Q: The target is bacterial DNA-deoxyinosine glycosylase.

Target sequence: MVKSFQPIITDYSKILILGSMPGEVSLAKHEYYGNPRNKFWRIFYSLMNMEYQVEYEKRYANLLECGWALWDVILSCERQGSLDINIKNAISNDFKELYRRFPGLKIIAFNGTKAYDIYRRQVGLDLKDDLVYHVLPSTSPANTMTFEMKLEKWRVLTQYRFSE

Starting minibinder: NEKRILKILQYVLEYIKRQPDREYKIKDLEIFLKTYKYFTKKKGLEGNKKFQKVGKEARELLEKLQQ

In silico complex, binder last:
């Protein structure tokens, strides 16, 4: 049995990024997207026009300051290795409770189709009427799309400007 | 804005307190204290009493969990 992390989220968060489940490297480090081959953090810094930070605690802080939040769809599952195809018996996180606690969330961006598929089946797309959903190419190294192609798809998130 | 940073830190710490898994709570607190130090240093807030209270609470909680 593997367990996902608590969300990184505050009342200021507007964009929630959802993966399916942390990979083995991320679980071992206790860091979202901790595998250096995962492109998430470099995409984030490129989209925000900020200098990439090596230290996780700085990336954590920068993400929150930009009004982003992180979580995963799966609370717990059975999995060998880090591949999404190996996920079995997934139990989803409680998104009804999340949206009740953080009503300022407006944008849900799925990091990969597996996250979207599980969320659609187990959670549903109508818990909160004012959410906008995006399904984006996975930043995992298992997705062989080039960095530039991933960045272009993820750029859709920059159209959203939220006043403080 | 120091008020926003303070609220961010207070929110994250309160959320960590709700973590039922002791090992995850310890790891979350360790990351929190690094993040706290980064935020307070970046803004020159190490001497601010409201921020010091948040840091002290997090350190005390971590110490109790590690006993």
């Amino acid at each position: 049995m593997v367990k996902s992390f608590q969300p990184i989220i505050t009342d200021y968060s507007k964009i929630l990024i959802l993966g399916s489940m942390p990979g083995e490297v991320s679980l071992a480090k206790h860091e979202y997207y901790g595998n250096p081959r995962n492109k998430f953090w470099r995409i984030f810094y490129s989209l925000m026009n900020m200098e990439y930070q090596v230290e996780y605690e700085k990336r954590y802080a920068n993400l929150l300051e930009c009004g982003w939040a992180l979580w995963d769809v799966i609370l717990s599952c059975e999995r060998q290795g880090s591949l999404d195809i190996n996920i079995k018996n997934a139990i989803s996180n409680d998104f009804k409770e999340l949206y009740r606690r953080f009503p300022g969330l407006k944008i849900i961006a799925f990091n990969g189709t597996k996250a979207y598929d599980i969320y659609r089946r187990q959670v549903g797309l109508d818990l909160k009427d004012d959410l906008v959903y995006h399904v984006l190419p996975s930043t995992s190294p298992a997705n062989t799309m080039t960095f530039e192609m991933k960045l272009e798809k993820w750029r859709v998130l920059t159209q959203y400007r939220f006043s403080e | 804005n120091e008020k926003r940073i303070l609220k961010i830190l207070q929110y994250v710490l309160e959320y960590i307190k709700r973590q039922p898994d002791r090992e995850y709570k310890i790891k979350d607190l360790e990351i929190f204290l690094k993040t706290y130090k980064y935020f307070t240093k970046k803004k020159g807030l190490e001497g601010n009493k409201k921020f010091q209270k948040v840091g002290k609470e997090a350190r005390e909680l971590l110490e109790k969990l590690q006993q």

A: Every structure and binding outcome here comes from computation, and none from measurement.

Q: What does editing the binder's isoleucine 31 to tyrosine do to the strength of the complex?

A: It is predicted to weaken it. Ile31, in the second helix, rests against the target's His30, Tyr56 and Tyr60. Tyrosine adds hydrogen bonds to the target's Glu31 and Lys29 backbone but leaves Tyr60, which suggests that the nonpolar fit is worth more.

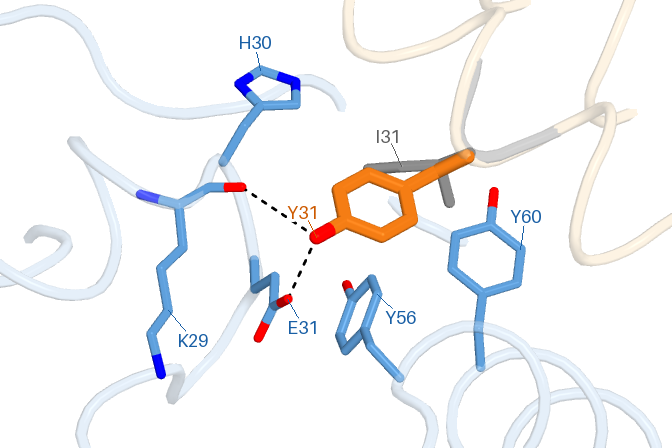
Isoleucine 31 (gray) to tyrosine (orange), with the target's Lys29, His30, Glu31, Tyr56 and Tyr60 in blue. Only one of the repeated predictions is pictured each time, with dashes for its possible hydrogen bonds; the text goes by what most predictions agree on, which may be fewer bonds.

Q: Is the tyrosine 38 to tryptophan design worse at binding than the running best?

A: Yes, it is modelled as worse. Either ring lies against Lys58 and Ala61 on a target helix. Nearby, the binder's Thr35 gains a hydrogen bond to the target's Glu57 backbone and loses Tyr60, so the larger ring may disturb neighbouring packing.

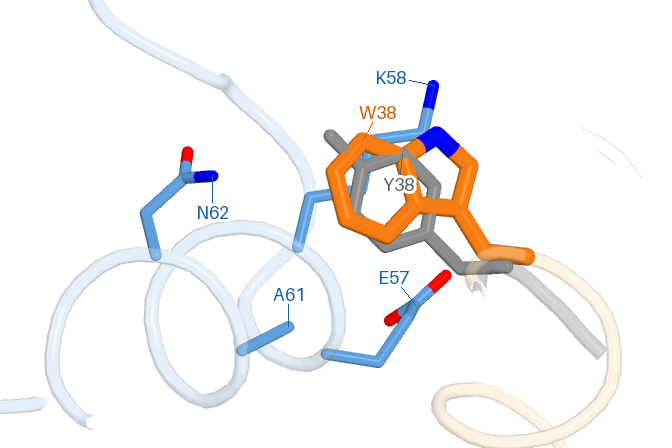
Tyrosine 38 to tryptophan, beside the target's Glu57, Lys58 and Ala61.

Q: Would tyrosine 24 to asparagine hurt how this binder sticks to the target?

A: Yes, it's predicted to hurt. Tyr24, early in the second helix, hydrogen-bonds to the target's Lys3 backbone and leans on Phe5 and His30. Asparagine, apparently too short to span these loop residues, keeps only His30, which in turn loses touch with the binder's Ile31.

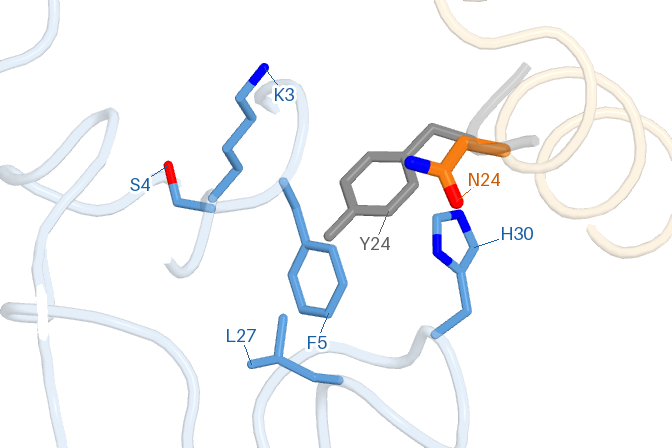
Tyrosine 24 to asparagine, with the target's Lys3, Phe5 and His30.

Q: Could isoleucine 16 to glutamine cost the binder some of its grip?

A: Yes, the predicted grip loosens. Ile16, in the first helix, has no stable target contact, and glutamine only grazes the target's Tyr60. The contacts don't explain the loss; perhaps isoleucine supports the binder's own fold.

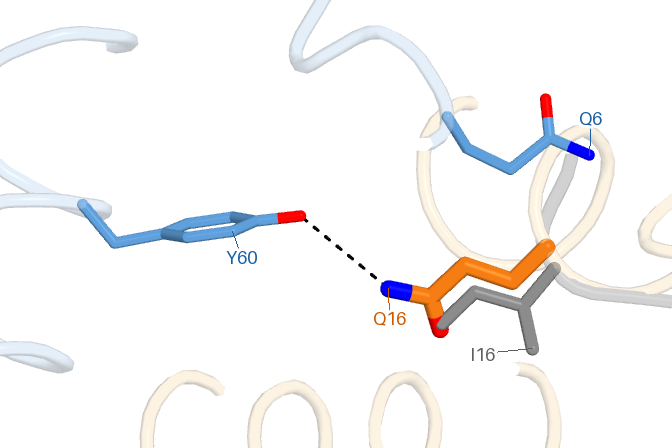
Isoleucine 16 to glutamine, with the target's Gln6 and Tyr60.

Q: Does arginine 18 to asparagine improve recognition of the target?

A: No, predicted recognition is about the same. Arg18, at the end of the first helix, touches the target's similarly charged Arg101. Asparagine leaves it and merely brushes the target's Gln6, so relief from repulsion may offset lost packing.

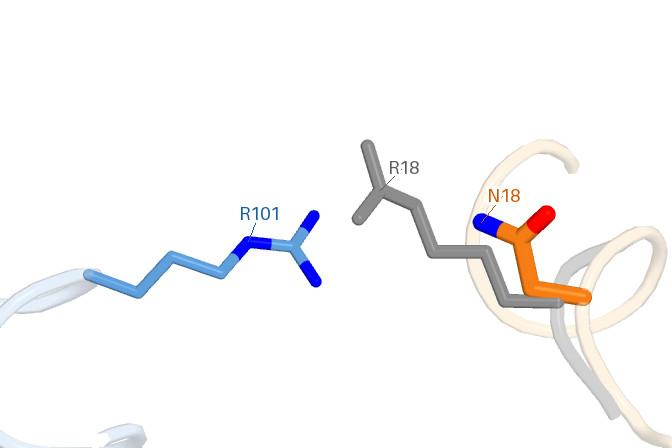
Arginine 18 to asparagine, near the target's Arg101.

Q: What does aspartate 28 to glutamate do to the strength of the complex?

A: It greatly weakens the modelled complex. Asp28, in the second helix, hydrogen-bonds to the target's His30. Glutamate keeps the charge and may simply be too long, but this design has no reliable placement on the target, so its contacts are unknown.

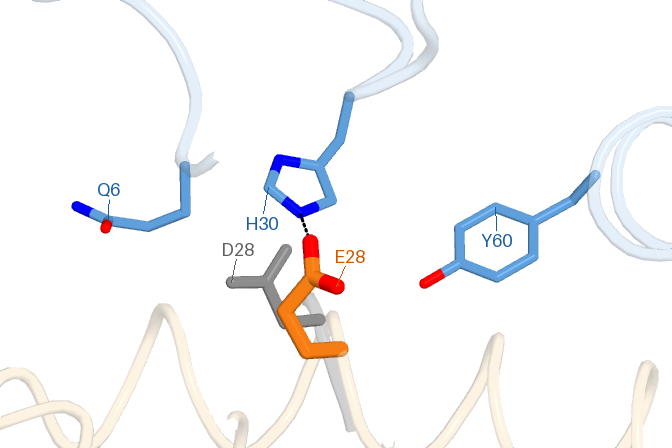
Aspartate 28 to glutamate, with the target's Gln6, His30 and Tyr60.

Q: Is the valine 12 to glutamate design worse at binding than the running best?

A: Yes, it is predicted to be far worse. Val12, in the first helix, sits against the target's Tyr60. Glutamate keeps that contact and adds a hydrogen bond, but the binder's Ile8, Tyr11 and Thr35 lose the target's Leu64, Thr10 and Tyr60, respectively. A charge probably fits poorly in this largely nonpolar patch.

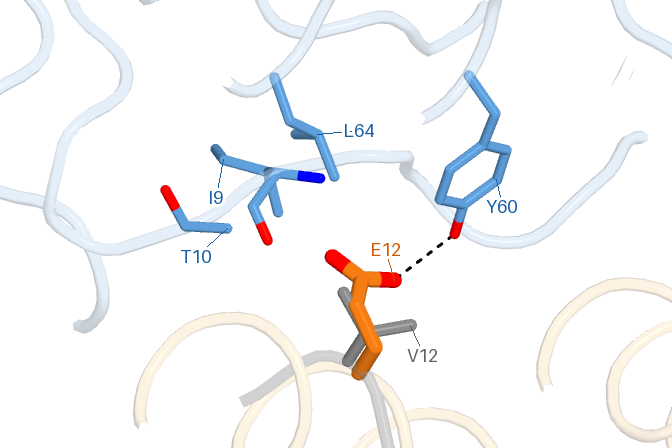
Valine 12 to glutamate, with the target's Thr10, Tyr60 and Leu64.

Q: Would aspartate 21 to glycine hurt how the binder sticks?

A: Yes, it's expected to hurt badly. Asp21, in the loop between the helices, forms a salt bridge with the target's Lys3. Glycine holds no lasting contact, and the binder's Ile31 loses the target's His30. Added loop flexibility may also contribute.

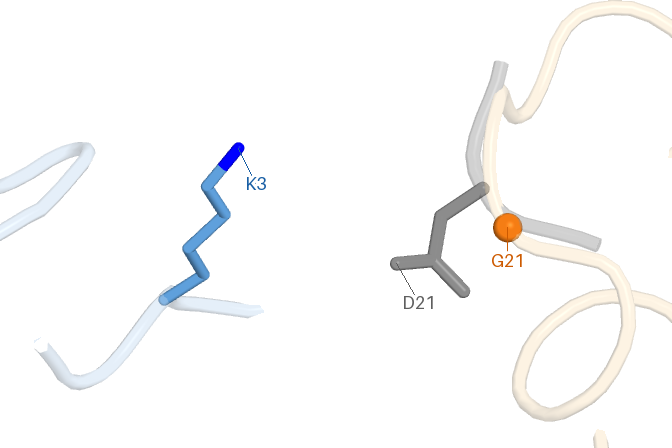
Aspartate 21 to glycine, beside the target's Lys3.

Q: Could tyrosine 15 to valine cost the binder some grip?

A: No, the predicted grip tightens, and this design becomes the running best. Tyr15, in the first helix, lies against the target's Gln6, Pro7 and Phe102. Valine keeps Pro7 and gives up Phe102, while its backbone hydrogen-bonds to Gln6. The smaller side chain may let the helix settle closer to that loop.

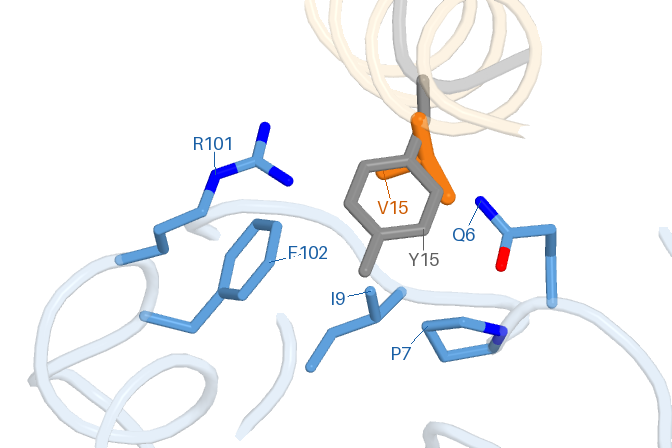
Tyrosine 15 to valine, with the target's Gln6, Pro7 and Phe102.

Q: With Val15 carried forward, does aspartate 28 to glutamate improve recognition?

A: No, computed recognition worsens sharply. Glutamate keeps the hydrogen bond to the target's His30, but other contacts shift. The binder's Tyr24 gains the target's Gln6, its Tyr11 trades the target's Asp11 for Phe102, and its Val12 loses the target's Tyr60. The extra length may push the binder out of register.

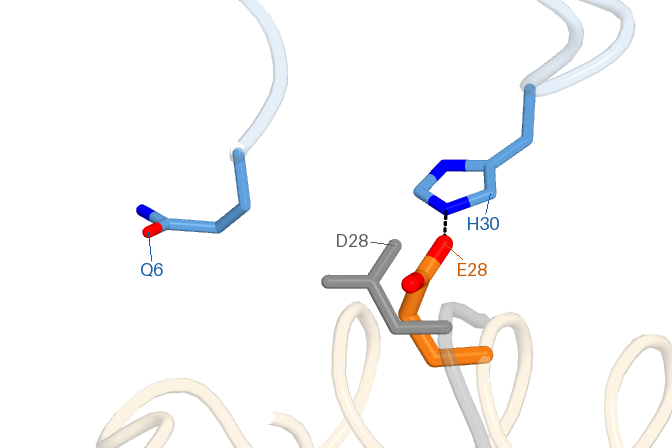
Aspartate 28 to glutamate, with the target's Gln6 and His30.

Q: What does arginine 4 to alanine do to the strength of the complex?

A: It is predicted to weaken it greatly. Arg4, early in the first helix, rests on the target's Tyr12, which alanine scarcely reaches. A long side chain seems to matter here.

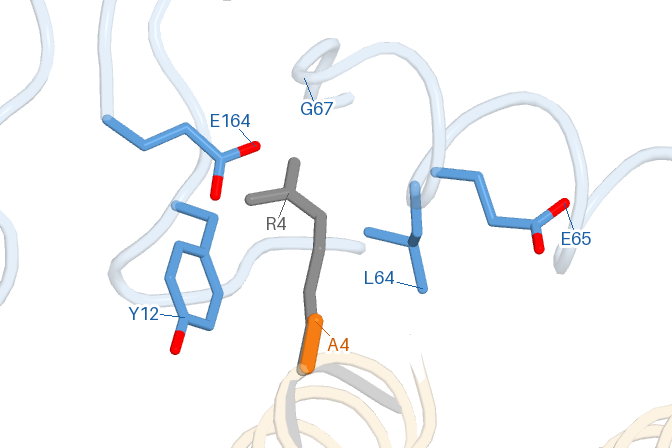
Arginine 4 to alanine, with the target's Tyr12, Glu65 and Glu164.

Q: Is the arginine 4 to glutamate design worse at binding than the running best?

A: Yes, far worse in the prediction. Glutamate still reaches the target's Tyr12, but the binder's Val15 loses its backbone bond to the target's Gln6. Length alone appears insufficient, and the target's nearby Glu65 and Glu164 plausibly favor a positive charge.

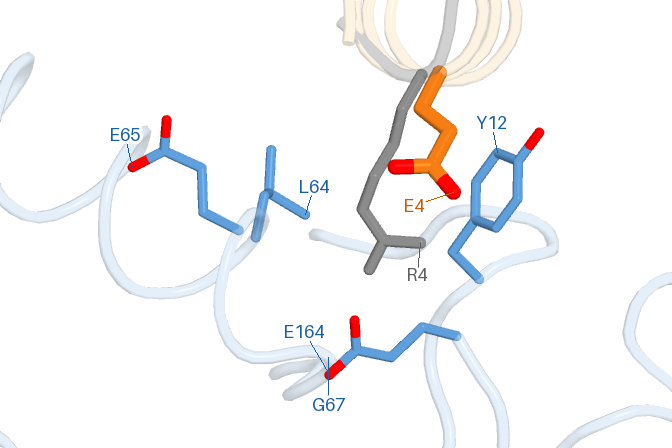
Arginine 4 to glutamate, with the target's Tyr12, Glu65 and Glu164.

Q: Would aspartate 28 to proline hurt how the binder sticks?

A: Yes, it's predicted to hurt severely. No trustworthy bound arrangement emerges, so the reason is conjecture: proline cannot reproduce aspartate's hydrogen bond to the target's His30, and it tends to distort helices.

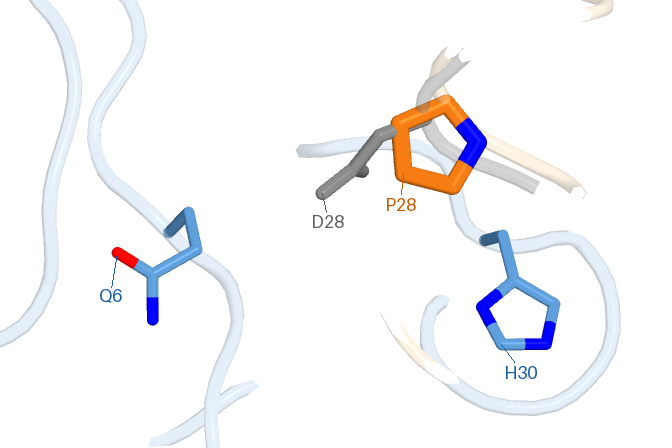
Aspartate 28 to proline, with the target's Gln6 and His30.

Q: Could aspartate 21 to tyrosine cost the binder some grip?

A: No, the modelled grip stays much as before. Tyrosine replaces the salt bridge to the target's Lys3 with a hydrogen bond and packing. Given glycine's result, engaging Lys3 may matter more than carrying a charge. The running best keeps Asp21.

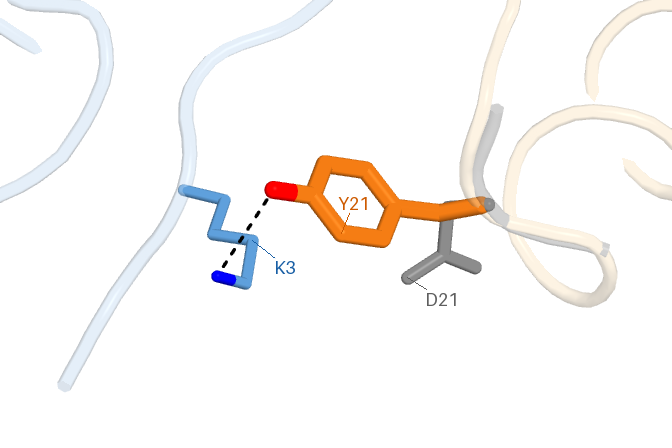
Aspartate 21 to tyrosine, beside the target's Lys3.

Q: Does threonine 35 to valine improve recognition of the target?

A: Yes, predicted recognition improves, making this the running best. Thr35, in the second helix, touches the target's Tyr60 and Ala61, whereas valine touches Glu57 and Tyr60. Exchanging a hydroxyl for a methyl preserves the branched shape and probably suits the aromatic ring better.

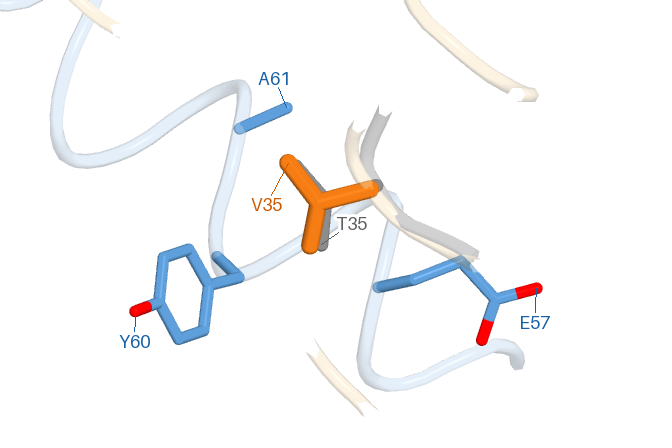
Threonine 35 to valine, with the target's Glu57, Tyr60 and Ala61.

Q: With Val15 and Val35 in place, what does phenylalanine 39 to isoleucine do to the strength of the complex?

A: Nothing notable is predicted. Phe39, further along the second helix, meets the target's Ala61 and Glu65. Isoleucine keeps only Ala61, suggesting that a smaller nonpolar group suffices. Phe39 stays.

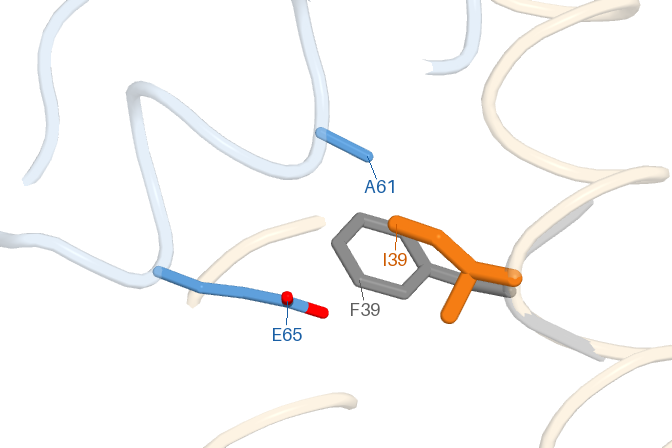
Phenylalanine 39 to isoleucine, with the target's Ala61 and Glu65.

Q: Is the arginine 18 to glutamate design worse at binding than the running best?

A: No, their computed binding is comparable, and Arg18 stays. Glutamate turns a like-charge pairing with the target's Arg101 into a salt bridge, without evident benefit. As asparagine also changes little, this position probably contributes little.

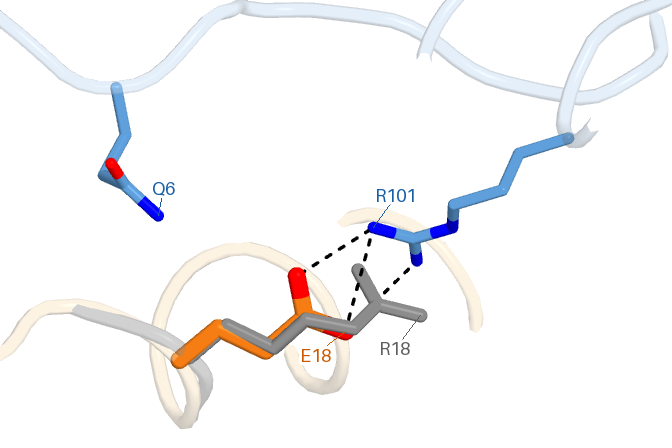
Arginine 18 to glutamate, with the target's Gln6 and Arg101.

Q: Which design is best overall?

A: The one combining tyrosine 15 to valine with threonine 35 to valine. It is predicted to bind far better than the start, with a confidently modelled interface.

Its sequence: NEKRILKILQYVLEVIKRQPDREYKIKDLEIFLKVYKYFTKKKGLEGNKKFQKVGKEARELLEKLQQ

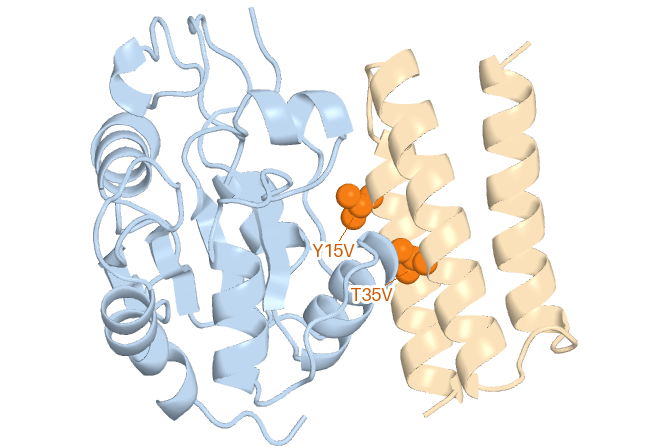
The whole final complex, with the target pale blue, the binder pale orange and the side chains that differ from the start as orange spheres.

Q: What does this target want from a binder?

A: The predictions favor compact nonpolar side chains at binder positions 12, 31 and 35, around the target's Tyr60, and valine over tyrosine at 15, beside the target's Pro7. They also favor specific polar partners: the binder's Arg4 by the target's Tyr12 and nearby acids, its short Asp28 at the target's His30, and its Tyr24 across the target's Lys3, Phe5 and His30. Binder position 21 does well with either aspartate or tyrosine engaging the target's Lys3, while 18 and 39 tolerate the edits tried.

The largest predicted losses come from replacing the binder's Arg4 or Asp28, or placing glutamate at 12 or glycine at 21. Extra bulk at 31 or 38, asparagine at 24 and glutamine at 16 are also disfavored. Overall, the predictions favor preserving close packing over adding a hydrogen bond at its expense.